Researcher: The target is a thiol-disulfide oxidoreductase from Alphaproteobacteria.

Target sequence: MKLPAALGDLPRPLYFFDGYCVLCSGFVAFCLARDPEGRLKFASAQSALGRRVLRELGLPDGTFDRTILLLDGDEVYLRSAAVLRSLRHLRGPVRWLRPLILVPAFLRDPLYALIARNRYRWFGRRPSCFVPTPQTRDRFIDL

Starting minibinder: GLRKIIRIIFKLIKIFLVIEFDYTKKEMKKEYGGPPDEDFYYYKIVYKKMLKILDIFEKKALKILDKLLA

The two are predicted to dock like this:
């Protein structure tokens, strides 16, 4: 999916996550540990920016209930593609998982949907929305 | 056989998760000056839940295999 010109002002790569989802919070921590240069920025799905991005992409308001979203270069990635493409910016042993992008989306995305559908049941829900620490605040947009 | 292969696959996945957990813990301390903050707390929960889920899936996979071979 191509990035619309209306979103060209945003920092990229930019990862949109569910601020109430414990699994998403875990993934954010995973990325922060592996990106000391601060290439990957984050935004909450619950933010005004999250709503703006869905509007400009013509995506339904409930899109973040089913998928995360990554803006990277001039491209927009959803579901398993967003996860796997974010790994290109990360250091460490996780780099061995990069070839999983070669697995066709029709095989990856059902697994992604299973996890996304059960994310609160399996991993829990935060009592309040994600708040960045002072040490990491510069990595987060529209907070 | 197939049963052993399934056990090995899940063992390798668990070993990878342990490696990634230790790496995350080390790098969070190095980059952000502290062991557990709120973000690492939730990451630890995710890690523990993933291990439990993998155990459940391994048991289900072996049960299905046993049915097919009976």
């Amino acid at each position: 999916m191509k990035l619309p010109a209306a979103l060209g002002d945003l920092p990229r790569p930019l990862y949109f996550f569910d601020g109430y989802c414990v699994l998403c919070s875990g993934f954010v921590a995973f990325c922060l540990a592996r990106d000391p240069e601060g290439r990957l920025k984050f935004a909450s799905a619950q933010s005004a920016l999250g709503r703006r991005v869905l509007r400009e992409l013509g995506l339904p308001d409930g899109t973040f209930d089913r998928t995360i979203l990554l803006l990277d270069g001039d491209e927009v990635y959803l579901r398993s593609a967003a996860v796997l493409r974010s790994l290109r910016h990360l250091r460490g042993p996780v780099r061995w998982l990069r070839p999983l992008i070669l697995v066709p989306a029709f095989l990856r995305d059902p697994l992604y949907a299973l996890i996304a559908r059960n994310r609160y049941r399996w991993f829990g829900r935060r009592p309040s929305c994600f708040v960045p620490t002072p040490q990491t605040r510069d990595r987060f947009i529209d907070l | 056989g197939l049963r052993k292969i399934i056990r090995i696959i899940f063992k390798l996945i668990k070993i990878f998760l342990v490696i990634e957990f230790d790496y995350t813990k080390k790098e969070m301390k190095k980059e952000y000056g502290g062991p557990p903050d709120e973000d690492f707390y939730y990451y630890k929960i995710v890690y523990k839940k993933m291990l439990k889920i993998l155990d459940i899936f391994e048991k289900k996979a072996l049960k299905i295999l046993d049915k097919l071979l009976a």

Modeller: All structures and effects on binding here are computed predictions, not measurements.

Researcher: With F16Q+P35D+K49R+K52P, is binding tightened or loosened?

Modeller: Tightened, the prediction suggests, so this becomes the running best. In the binder's first helix, Gln16 trades packing on the target's Pro93 and Leu97 for a hydrogen bond to the Pro93 backbone. In the second, Arg49 still lies against the target's Phe123 and adds backbone hydrogen bonds to it and Trp122. These bonds may explain the gain, as positions 35 and 52 make no lasting contact.

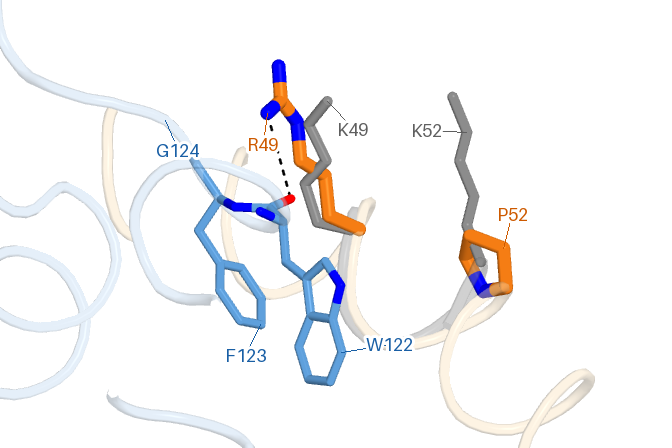
K49R and K52P near the target's Trp122 and Phe123, with old side chains gray, new ones orange and target residues blue. Each close-up shows one of several predicted models, with close polar atoms joined by dashes; a bond that most other predictions lack is treated as absent in the text.

Researcher: Does the E20D+E27D+E31D+Y42W variant hold on more tightly?

Modeller: No, its predicted grip loosens greatly. The shorter Asp20 keeps the salt bridge to the target's Arg34 but no longer reaches Pro93 or Val94. Asp31 loses the target's Pro36 and Arg91, while Asp27 and Trp42 keep their partners. Charge without reach seems insufficient.

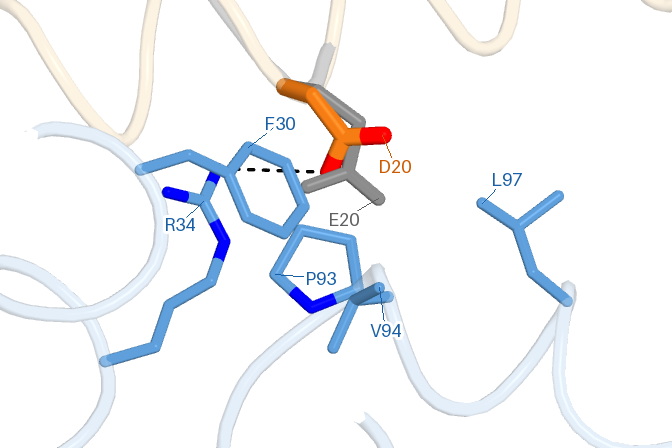
E20D beside the target's Arg34, Pro93 and Val94.

Researcher: How does E20H+Y32F+F57Y fare against the running best?

Modeller: Far worse, as modelled. His20 hydrogen-bonds to the target's Arg34, but the salt bridge and the bond to Val94's backbone disappear. Lacking a hydroxyl, the binder's Phe32 still packs but loses hydrogen bonds to the target's Leu32 and Arg139. Tyr57 keeps the old contacts, so the lost polar bonds are the likelier cause.

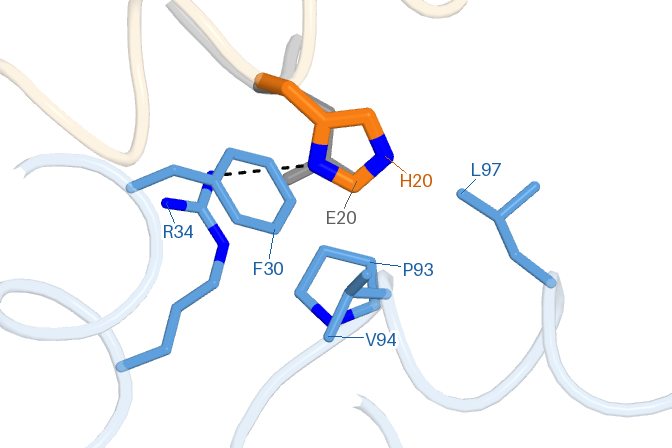
E20H beside the target's Phe30, Arg34 and Val94.

Researcher: Does the binder bind better with E27Y+D39L+Y42F+R49I?

Modeller: No, it is predicted to bind far worse, and has no reliable placement on the target. Isoleucine cannot make Arg49's side-chain hydrogen bonds to the target's backbone, but the responsible replacement is unclear.

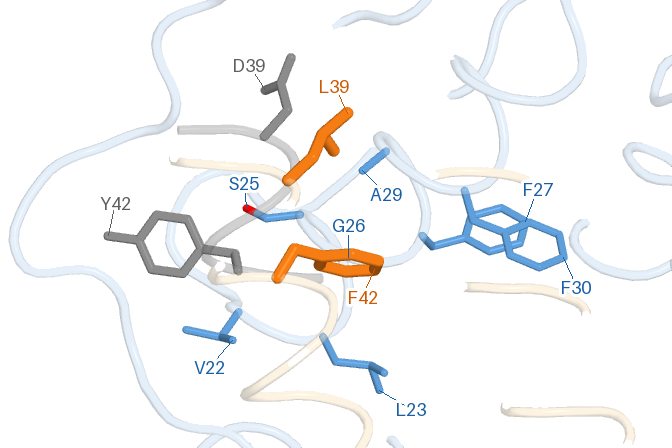
Y42F and D39L, laid onto the earlier design's pose, near the target's Val22, Ser25 and Ala29.

Researcher: How would binding shift with I19F+E27Q+E31Q+E38A?

Modeller: It is expected to weaken. Phe19 loses isoleucine's packing on the target's Pro93. Removing the binder's acids at 31 and 38 breaks salt bridges to the target's Arg91 and Arg126, and Gln31's new bond to the target's Ala33 backbone apparently cannot compensate.

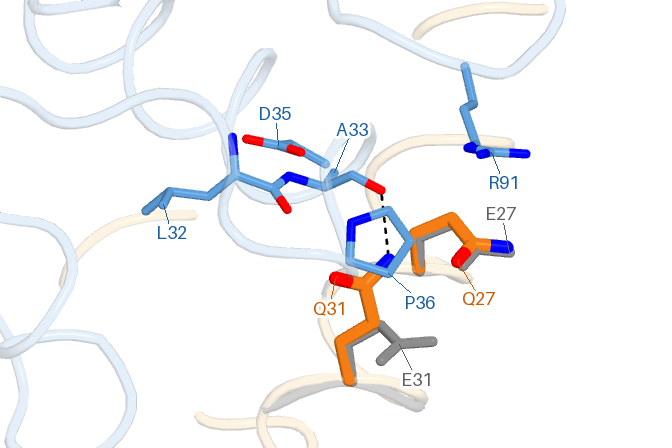
E31Q and E27Q near the target's Ala33, Pro36 and Arg91.

Researcher: Could E20N+Y32D+R49P boost affinity?

Modeller: No, predicted affinity falls sharply, and the binder's position becomes uncertain. Asn20 lacks the charge that paired with the target's Arg34, the binder's Asp32 has no ring to pack, and Pro49 could distort the second helix. Any of these might contribute.

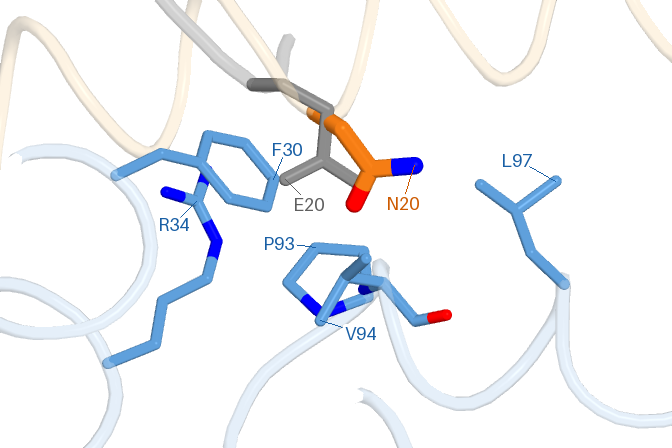
E20N with the target's Phe30, Arg34 and Val94.

Researcher: Does E20I+T24F+E27V+D39S tighten or loosen binding?

Modeller: It loosens it greatly in the prediction, again leaving no trustworthy arrangement. The binder's Glu20 and Thr24 both made polar bonds to the target's Arg34, which hydrophobic side chains cannot reproduce.

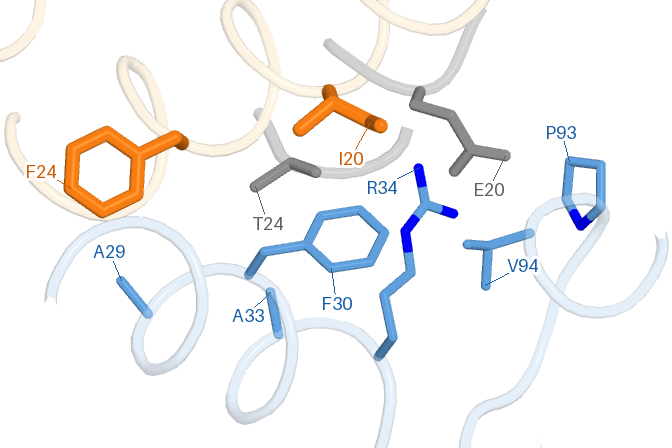
E20I and T24F near the target's Phe30, Ala33 and Arg34.

Researcher: Does R7K+M28L+E31N+D39H hold on more tightly?

Modeller: Yes, by prediction, and it becomes the running best. The binder's Asp39 only grazed the target, whereas His39 nestles against the target's Ala29, Leu32, Phe130 and Thr133 and hydrogen-bonds to Thr136. A polar ring plausibly suits this mixed surface. Asn31 exchanges the salt bridge to the target's Arg91 for a bond to Ala33's backbone. Leu28 packs as methionine did, and Lys7 stays off the interface.

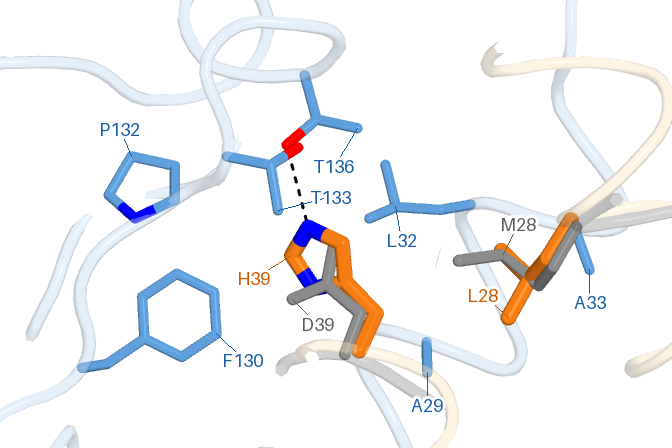
D39H and M28L beside the target's Leu32, Phe130 and Thr136.

Researcher: How does T24V+E27I+Y32I+V46M compare with the running best?

Modeller: It is predicted to fare much worse. Val24 resembles threonine in shape but cannot hydrogen-bond to the target's Arg34. The binder's Ile32 loses tyrosine's bonds to the target's Leu32 and Arg139, and Met46 shifts from the target's Val22 to Gly26. Extra hydrophobicity seems a poor substitute for those bonds.

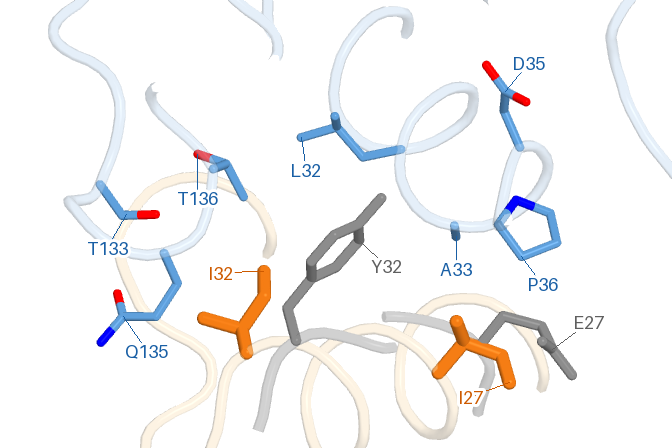
Y32I and E27I near the target's Leu32, Ala33 and Thr136.

Researcher: Is binding better with E20G+Y23T+N31S+H39D?

Modeller: No, the modelled binding is far worse. Every side chain shrinks. Gly20 retains only a backbone bond to the target's Arg34, and Thr23 loses tyrosine's packing on the target's Gly92 and Pro93. Ser31 and Asp39 hardly reach the surface.

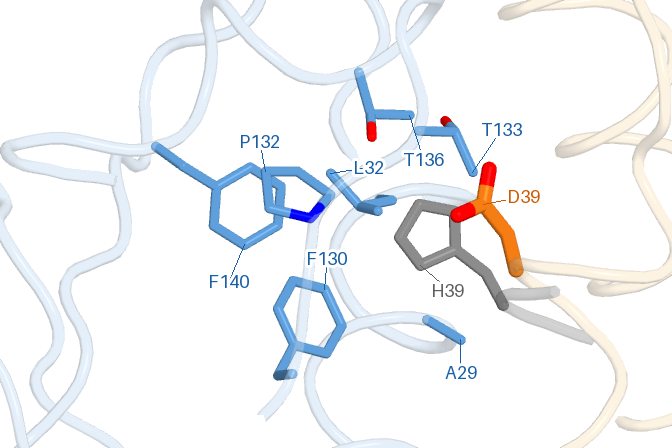
H39D near the target's Ala29, Thr133 and Thr136.

Researcher: How would Q16F+L17M+H39L shift binding?

Modeller: Predicted binding stays about level, so the running best stands. Phe16 swaps a hydrogen bond for packing on the target's Pro93, Trp96 and Leu97. Leu39 gives up the bond to the target's Thr136 and packs on Ser25, Val28, Ala29 and Phe130, while Met17 makes no lasting contact. Packing may offset the lost bonds here.

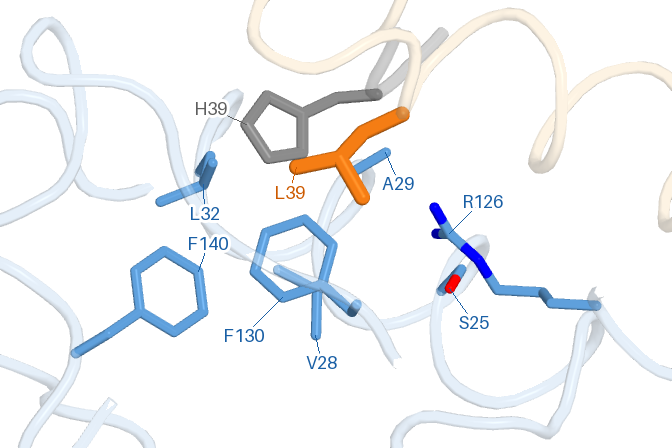
H39L among the target's Ser25, Val28, Ala29 and Phe130.

Researcher: Could E20S+Y23E+R49F raise affinity?

Modeller: No, a large drop is predicted. Ser20 and Glu23 both bond to the target's Arg34, but neither covers Pro93 as the old residues did. Phe49 keeps packing on the target's Phe123 but loses the bond to Trp122. Satisfying the arginine alone appears inadequate.

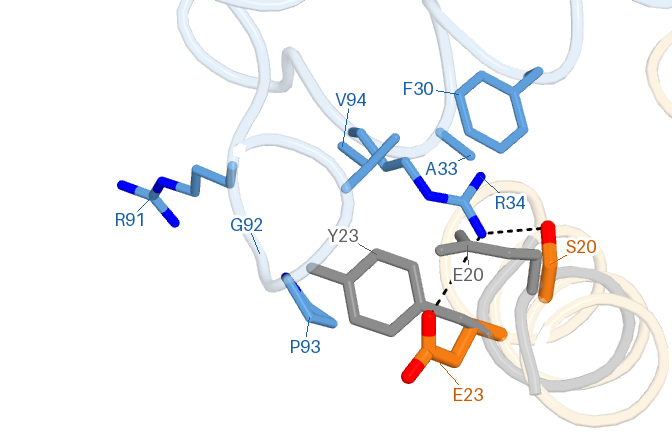
E20S and Y23E around the target's Arg34 and Pro93.

Researcher: With E27Y+E38R+Y42H, is binding tighter or looser?

Modeller: Much looser, as computed. Arg38 puts a positive charge beside the target's Arg126, turning a salt bridge into probable repulsion. His42 hydrogen-bonds to that arginine but loses tyrosine's packing against it. Tyr27 still just rests on the target's Ala33.

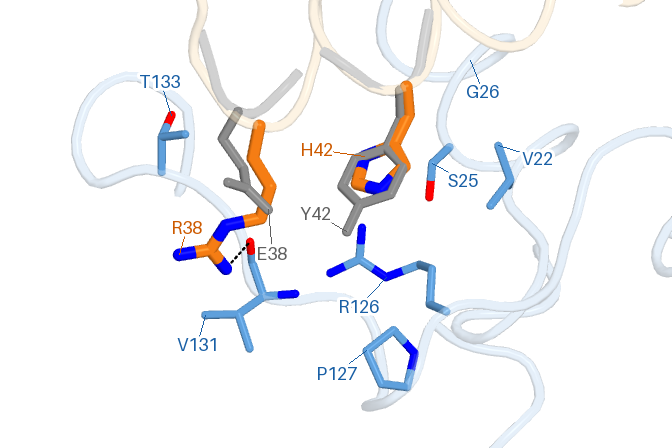
Y42H and E38R near the target's Val22, Arg126 and Val131.

Researcher: Does I19Y+E27Q+M50F grip more tightly?

Modeller: No, its modelled grip loosens. The new residues keep their respective target partners, Pro93, Ala33 and Phe123. However, the binder's Gln16 and Glu20 lose their bonds to the target's backbone, so added bulk may nudge the first helix out of place.

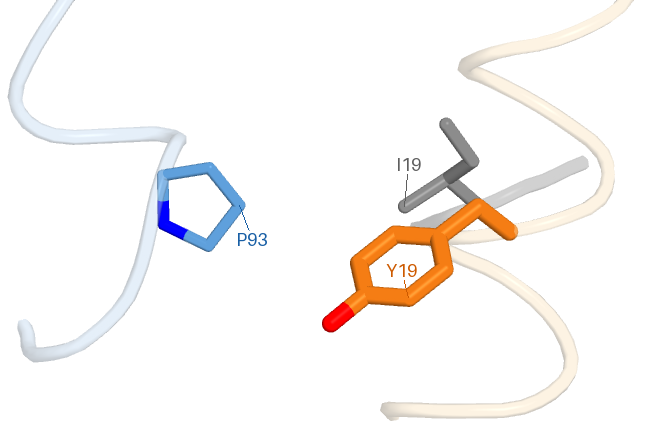
I19Y against the target's Pro93.

Researcher: How does Y23G+Y42P+V46M fare?

Modeller: Far worse than the running best, by prediction. Gly23 loses all of tyrosine's contacts, and both Pro42 and Met46 let go of the target's Val22. Glycine and proline also tend to destabilize helices, which could compound the loss.

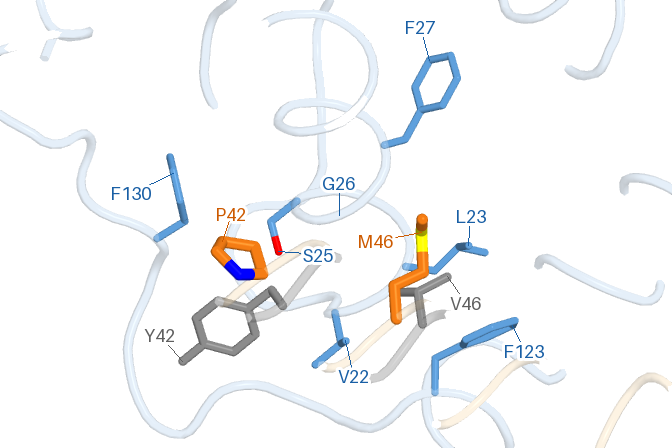
V46M and Y42P near the target's Val22, Leu23 and Ser25.

Researcher: Does the binder do better with E27N+P36G+I53L?

Modeller: Yes, predicted binding improves, giving a new running best. The replaced residues' contacts hardly explain it: Asn27 still touches the target's Ala33, and Leu53 its Trp122 and Phe123. The binder's Gly36 makes no lasting contact, but its flexibility might help the neighbouring Asp35 form a new hydrogen bond to the target's Thr133.

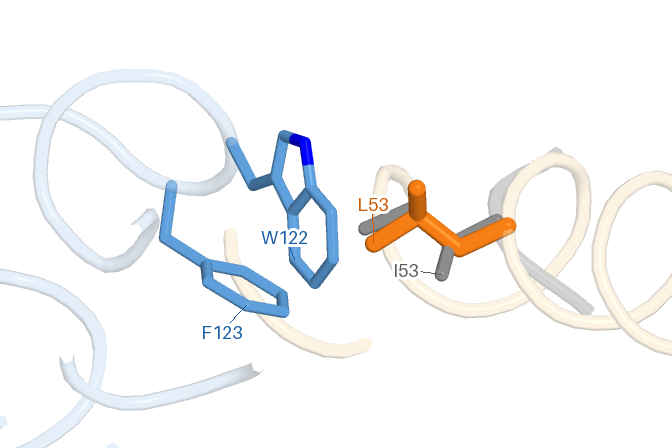
I53L beside the target's Trp122 and Phe123.

Researcher: How would binding shift with T24V+R49K+L53G?

Modeller: It is expected to weaken greatly. Val24 again forfeits the hydrogen bond to the target's Arg34, and Gly53 abandons the target's Trp122 and Phe123, aromatic rings that suit a hydrophobic partner. Lys49 packs as arginine did, making it a less likely cause.

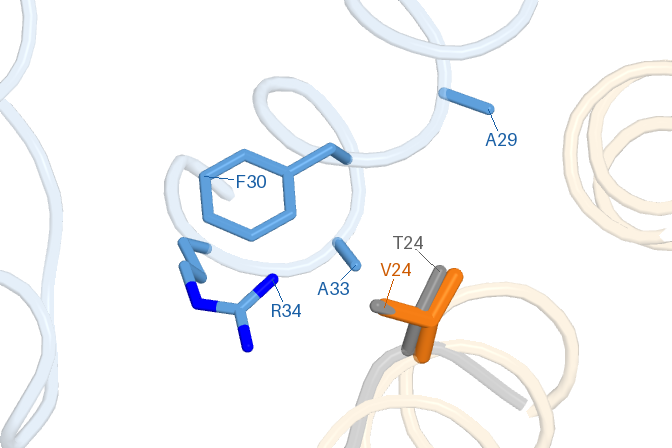
T24V near the target's Phe30, Ala33 and Arg34.

Researcher: Could K14R+V18K+K48E boost affinity?

Modeller: No, predicted affinity stays about level, and the variant is not kept. None of these binder positions steadily touches the target before or after, which probably explains why even a charge reversal is tolerated.

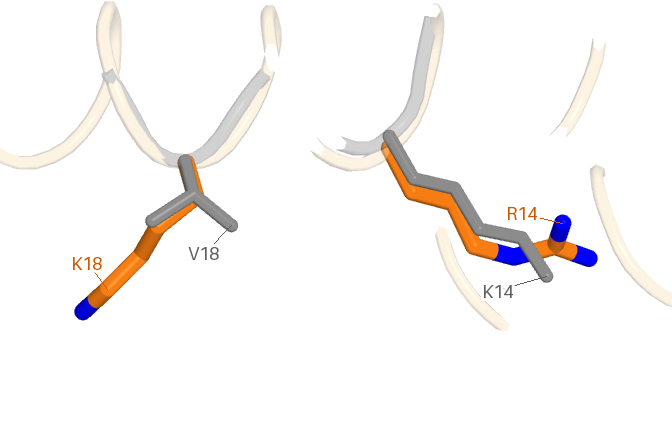
K14R and V18K, with no target residue close enough to be drawn.

Researcher: With Y23Q+T24E+H39L, is binding tightened or loosened?

Modeller: Loosened, in the prediction. Glu24 gains a salt bridge to the target's Arg34, but Gln23 keeps only Pro93 of tyrosine's partners. Leu39 loses bonds to the target's Thr133 and Thr136 and, unlike before, also misses Ala29 and Phe130. The new bridge apparently cannot cover these losses.

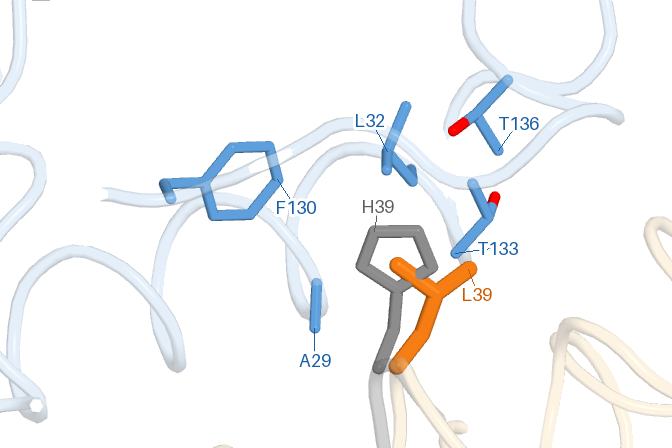
H39L near the target's Leu32, Thr133 and Thr136.

Researcher: Which design is best overall?

Modeller: The one combining F16Q+P35D+K49R+K52P, R7K+M28L+E31N+D39H and E27N+P36G+I53L. It has a confidently modelled interface and is predicted to bind far better than the start.

Final sequence: GLRKIIKIIFKLIKIQLVIEFDYTKKNLKKNYGGDGDEHFYYYKIVYKRMLPLLDIFEKKALKILDKLLA

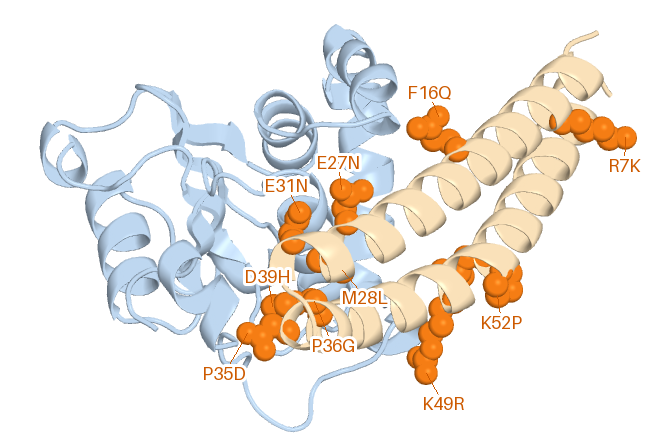
The final complex, with the target pale blue, the binder pale orange and side chains that differ from the start as orange spheres.

Researcher: What does this target want from a binder?

Modeller: Replacements always came in groups, so individual roles are inferred. On the binder's first helix, the predictions favor Glu20, long and charged enough to join the target's Arg34 to its Pro93 and Val94, supported by Tyr23's ring and Thr24's hydroxyl. They also favor the binder's Tyr32, whose hydroxyl can bond to the target's Leu32 backbone and Arg139.

On the second helix, they favor His39 to pack and hydrogen-bond near the target's Phe130 and Thr136, and Tyr42 against its Val22 and Arg126. Hydrophobic side chains at binder positions 46, 50, 53 and 57, together with Arg49, cover the target's Trp122 and Phe123.

The predictions argue against shortening or neutralizing the binder's Glu20, replacing its interface tyrosines, putting aromatic bulk at position 19, cutting contact residues down to glycine, or placing positive charge beside the target's Arg126.